# Interface mutations in a minibinder against the ferric uptake regulator

The target was the ferric uptake regulator (Fur family) from Negativicutes.

Target sequence: MEVLITLTAAELAKLLRDNGCKVTPQRLAVYDMLAHTTEHPTAEMIYNKVKEKYPTMSFATVYKSVEIFSKLHIIQVLNTGEDSFRYDANVMEHPHIRCMKCGKVCDVPHLDAKAIEDKVARDTGFTVQGHQFYFYGLCGDCQTQKN

Starting binder sequence: SIDRAALGVSPEVARRLKRLLDVLARYLARAERAGRDESREVMAVTRYYFQLKYLYENPDKYAGNPAEYRAFLRRILRGLRRVLAQ

All structures and binding effects described here came from computation, not experiment.

## Binder helix 2 and its flanking loops

The first mutant carried Q51N in helix 2, where the glutamine had hydrogen-bonded to the backbone of target D83 and rested against target F85. Introducing Q51N increased the predicted affinity, and this mutant became the current lead. N51 kept both contacts, while binder T46, L55 and F72 gained packing against target A60, F85 and D83, respectively. Binder E38 lost its salt bridge to target K51, and binder R47 lost contact with target D83 and S84. The shorter amide probably let the helix settle closer while preserving its hydrogen bond.

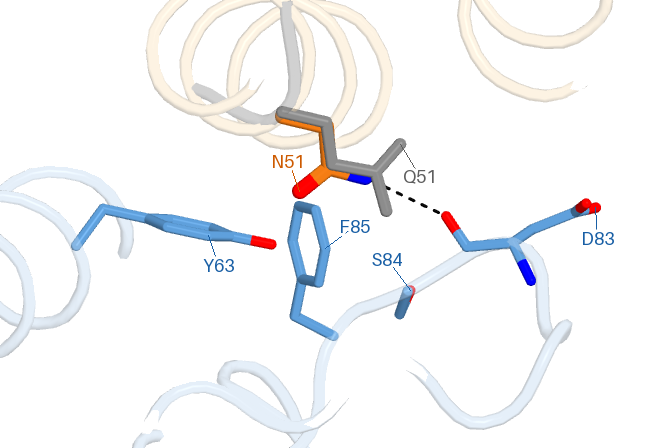
Q51N, with the old side chain in gray, the new one in orange, and target Y63, D83, S84 and F85 in blue. Only one of the repeated predictions is pictured each time, with dashes for its possible hydrogen bonds; only those that persist from model to model count as bonds in the text.

N65D altered a loop residue that had no persistent contact with the target. The mutant and the current lead were predicted to bind about equally, so the mutation was not kept. D65 formed a salt bridge with target R98, but an ion pair at the rim may gain little over the same charges surrounded by water.

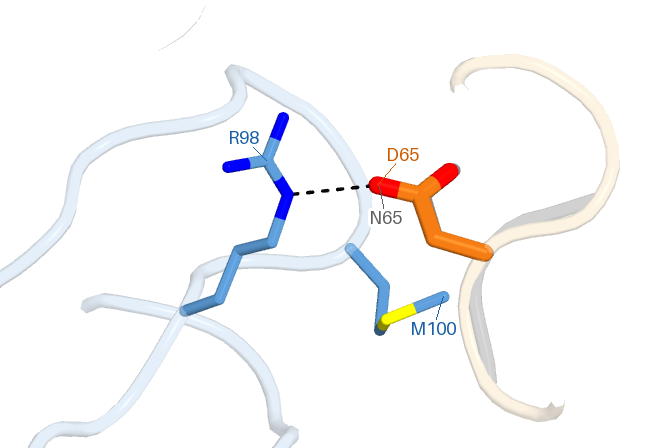
N65D with target R98 and M100, the old binder overlaid on the new pose.

E38Y and N51L were introduced together. Loop residue E38 had hydrogen-bonded to target Y47, and N51 had engaged the target's D83 backbone and F85 ring. The mutant's affinity was estimated to be far lower than that of the current lead. Y38 made no lasting contact, and L51 lay against target D83, S84 and F85 without a hydrogen bond. Binder L55, Y62 and F72 also lost packing. Removing two polar anchors plausibly caused the drop, although their shares could not be separated.

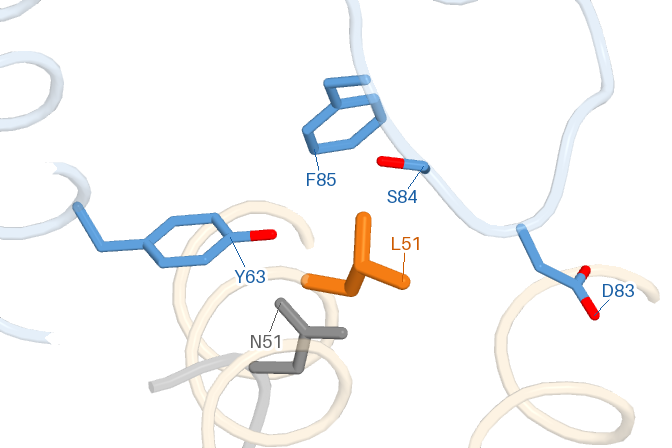
N51L with target Y63, D83, S84 and F85.

The next mutant combined E38W, at the residue bonded to target Y47, with M43L in helix 2, where methionine had lain against target Y47 and F59. Predicted binding went down sharply. W38 found no stable partner and L43 reached only F59, so neither position engaged target Y47 any longer, which likely accounted for the loss.

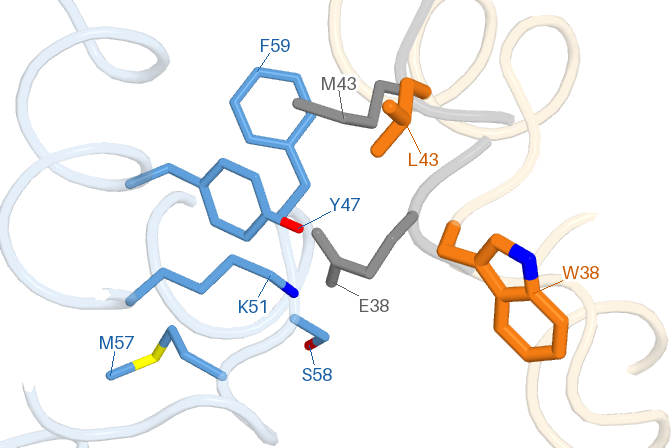
E38W and M43L with target Y47, K51, M57, S58 and F59.

## Binder helix 3 and the target's N79–F85 loop

F72D replaced a helix 3 phenylalanine that had packed against target D83 and F85. With this mutation, the binder's affinity was expected to hold roughly steady, and the lead was retained. D72 hydrogen-bonded to target N79 and paired with target R98. Among other shifts, target D83 gained a hydrogen bond from binder Y48 but lost its salt bridge to binder R75. The new polar contacts seemed to balance what was given up.

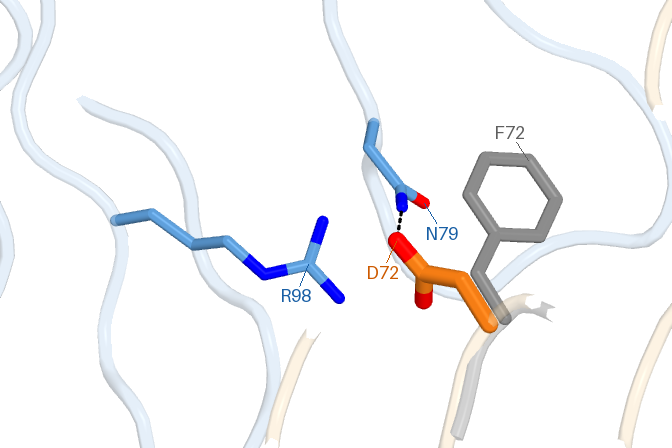
F72D with target N79 and R98, the old binder overlaid on the new pose.

R75P changed the helix 3 arginine that formed a salt bridge with target D83. Modelled in complex with the target, the mutant appeared to be a weaker binder than the current lead. P75 had no regular target contact, although binder E68 gained a hydrogen bond to target N79 and binder F72 met target E82. The missing ion pair probably contributed, and proline, which lacks a backbone amide hydrogen, may also have strained the helix.

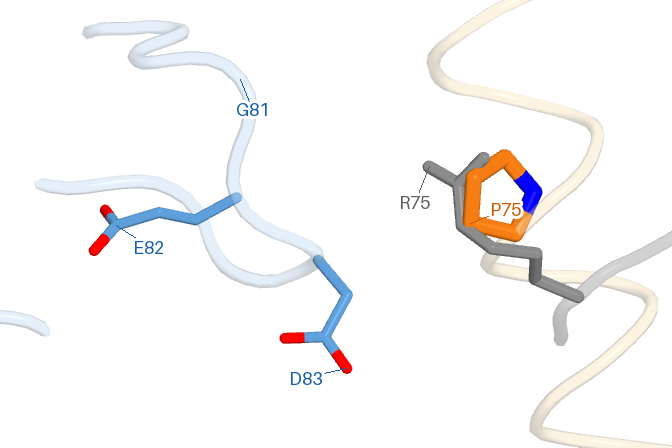
R75P with target G81, E82 and D83.

## The binding face of helix 2 and neighbouring positions

M43Y was paired with E68N. M43 had contacted target Y47 and F59, whereas E68, in helix 3, had only grazed target N79 and G81. Introducing the pair decreased the predicted affinity relative to the current lead. Y43 kept both aromatic partners and added packing and a hydrogen bond with target E44, while N68 remained at the fringe of N79. These contacts did not explain the decline.

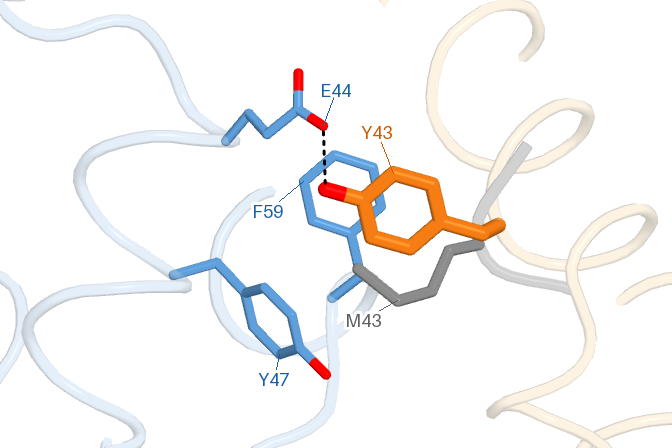
M43Y with target E44, Y47 and F59.

N51W and E68W placed tryptophans at the asparagine that engaged target D83 and F85 and at the glutamate that skirted target N79 and G81. This mutant and the current lead were computed to bind about the same, and neither mutation was carried forward. W51 exchanged the backbone hydrogen bond for one to target Y63 and spread across target Y63, D83, S84 and F85. W68 lay against N79, and binder R47 gained a salt bridge to target E44. Position 51 apparently had room for a large ring, with the added contacts perhaps compensating for the lost bond.

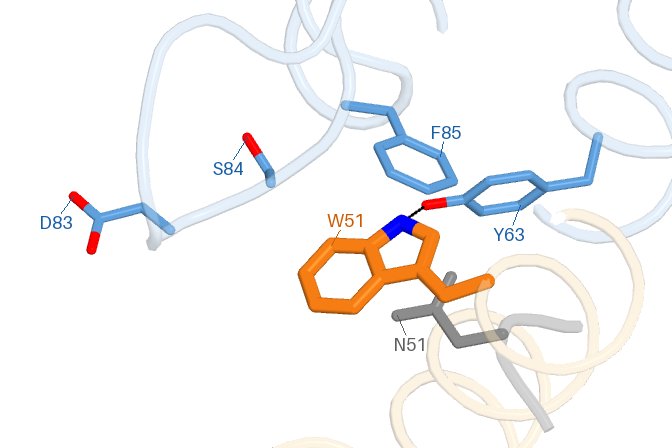
N51W with target Y63, D83, S84 and F85.

M43L was then made alone, at the methionine spanning target Y47 and F59. Its affinity was estimated to be lower than that of the current lead. L43 again touched only F59, suggesting that the shorter, branched side chain could not bridge both rings. The predicted loss was smaller than for the E38W and M43L double mutant, implying that E38W had carried a cost of its own.

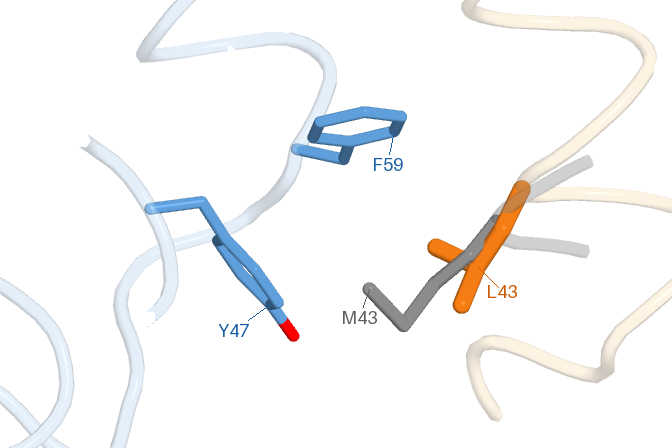
M43L with target Y47 and F59.

K53R and E57I altered two charged residues of helix 2. K53 had formed a salt bridge with target E67 while lying near the like charge of target K71, and E57 had sat close to the similarly acidic E67. Predicted binding went down relative to the current lead. R53 preserved the salt bridge, I57 only brushed E67, and both like-charge pairings disappeared, so the charge contacts offered no explanation. Binder L55 lost its packing against target F85, which may have reflected an unfavorable shift of the helix.

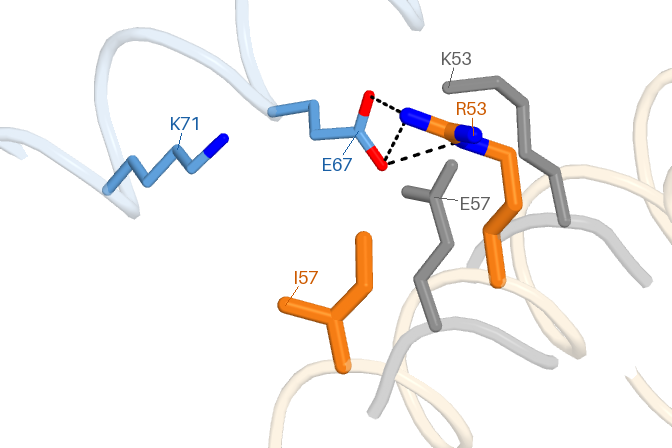
K53R and E57I with target E67 and K71.

## Around target N79 and F85, and the interface rim

Y54V and Y62I replaced two tyrosines. Y54, in helix 2, had covered target V77 and F85, and loop residue Y62 had both packed against and hydrogen-bonded to target N79. With both mutations, the binder's affinity was expected to fall far below that of the current lead. V54 retained only F85, while I62 contacted V77, N79 and F85 and bonded to N79 through its backbone. Binder K61 gained hydrogen bonds to target S70, but binder L55 left F85. The smaller branched residues probably replaced the rings poorly despite this rearrangement, though neither was tested alone.

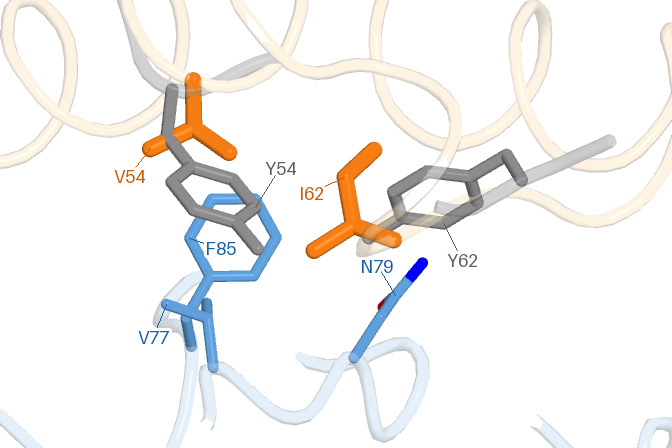
Y54V and Y62I with target V77, N79 and F85, the old binder overlaid on the new pose.

E68F and F72S were combined in helix 3, where E68 had made marginal contact with target N79 and G81, and F72 had rested on target D83 and F85. In the modelled complex, this mutant appeared to be a stronger binder, and it became the current lead. F68 packed against N79 and G81, and S72 hydrogen-bonded to N79. Binder R75 added packing with target G81, and binder R47 gained a salt bridge to target E44 and contact with target S84, while binder Y62 lost its packing against N79. A ring beside the exposed glycine backbone and a small polar partner for the asparagine may together have suited this target loop, but neither mutation could be credited separately.

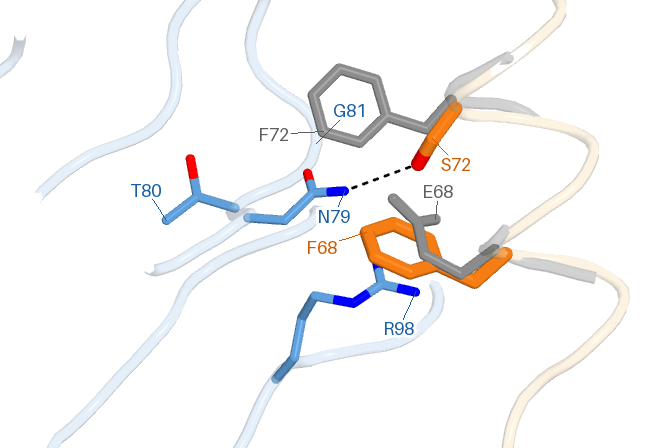
E68F and F72S with target N79, T80, G81 and R98, the old binder overlaid on the new pose.

L55M and R82Y were made on this new lead. L55, in helix 2, had leaned on target F85, and R82, in helix 3, had scarcely reached target D83. Introducing them left the predicted affinity essentially unchanged, and they were not kept. M55 maintained the F85 contact, and Y82 had no consistent partner. Methionine likely filled the same hydrophobic role as leucine, while position 82 had little contact to lose.

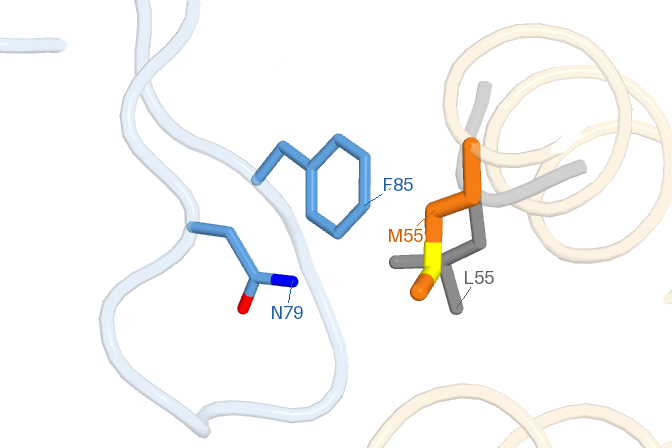
L55M with target N79 and F85.

R47L was combined with N51L in helix 2. R47 had paired with target E44 and lain along target Y63 and S84, while N51 held the target's D83 backbone and touched F85. Compared with the current lead, the mutant was predicted to bind much more weakly. L47 contacted only S84, and L51 contacted S84 and F85. The loss of both a salt bridge and a hydrogen bond was the likely cause, as leucine could supply neither.

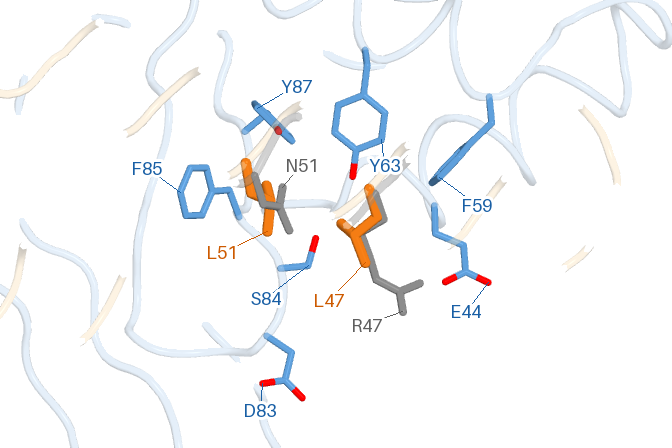
R47L and N51L with target E44, F59, Y63, D83, S84, F85 and Y87.

Y54F removed the hydroxyl from the binder ring that covered target V77 and F85. The mutant's affinity was estimated to be close to that of the current lead, which kept its tyrosine. F54 preserved both contacts, suggesting that the ring did the work at this hydrophobic patch.

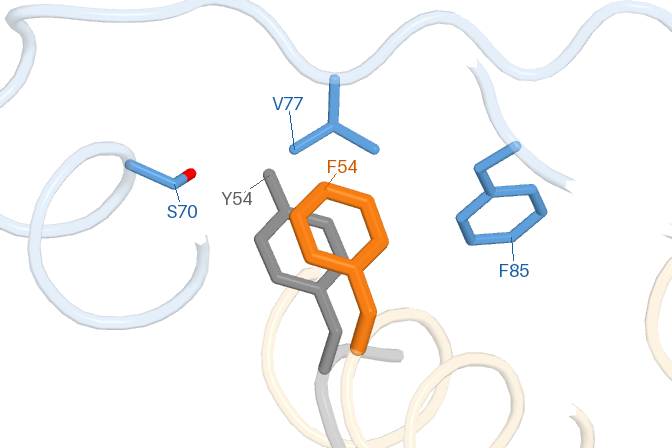
Y54F with target S70, V77 and F85.

G64A added a methyl group to a binder loop residue with no sustained target contact. Computed binding stayed about level, and glycine was retained. A64 likewise made no lasting contact, consistent with a peripheral position that tolerated a small side chain.

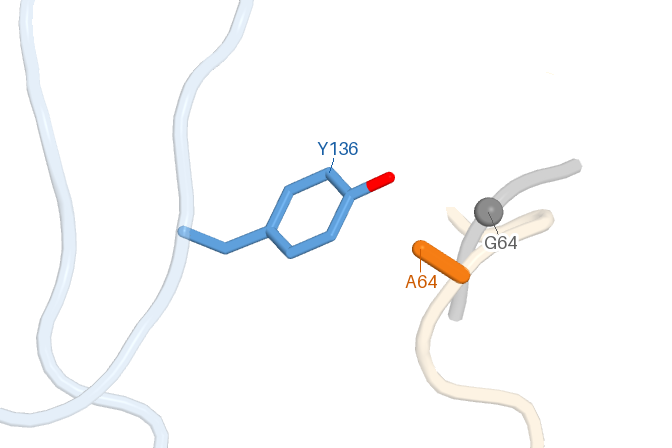
G64A with target Y136.

## The complete interface

The best design overall carried Q51N, E68F and F72S. It was predicted to bind far better than the starting binder, and its interface was modelled with confidence.

Final binder sequence: SIDRAALGVSPEVARRLKRLLDVLARYLARAERAGRDESREVMAVTRYYFNLKYLYENPDKYAGNPAFYRASLRRILRGLRRVLAQ

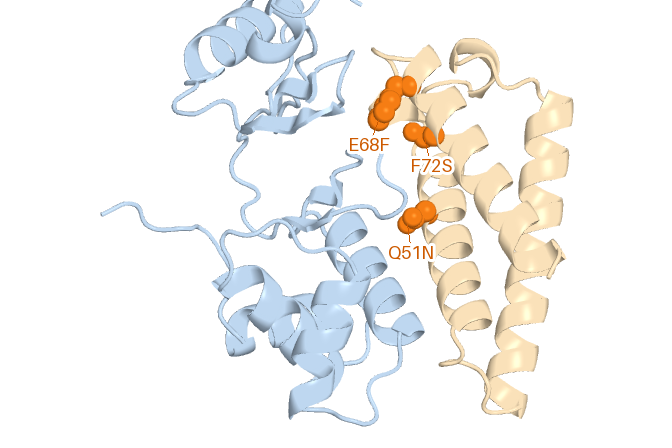
The final complex, with the target in pale blue, the binder in pale orange, and side chains that differ from the start as orange spheres.

The predictions favored a binder whose helix 2 covered the target's exposed aromatic residues. Methionine at position 43 spanned target Y47 and F59, an aromatic ring (tyrosine or phenylalanine) at 54 covered target V77 and F85, and leucine or methionine at 55 added to the F85 contact. Binder T46 and F50 lay against target Y63 but were never varied. The favored polar anchors were glutamate at 38 for target Y47 and K51, arginine at 47 for target E44, and asparagine rather than glutamine at 51 for the target D83 backbone, alongside lysine at 53 for target E67. On helix 3, the predictions preferred phenylalanine at 68 together with serine at 72 against target N79 and G81, with arginine at 75 holding target G81, E82 and D83.

The predictions disfavored leucine at 43, proline at 75 and bulky aromatics in place of binder E38. They also disfavored, as pairs, leucines at 47 and 51, small branched residues at 54 and 62, M43Y with E68N, and K53R with E57I. Extra salt bridges to target R98 at the rim brought no predicted net gain.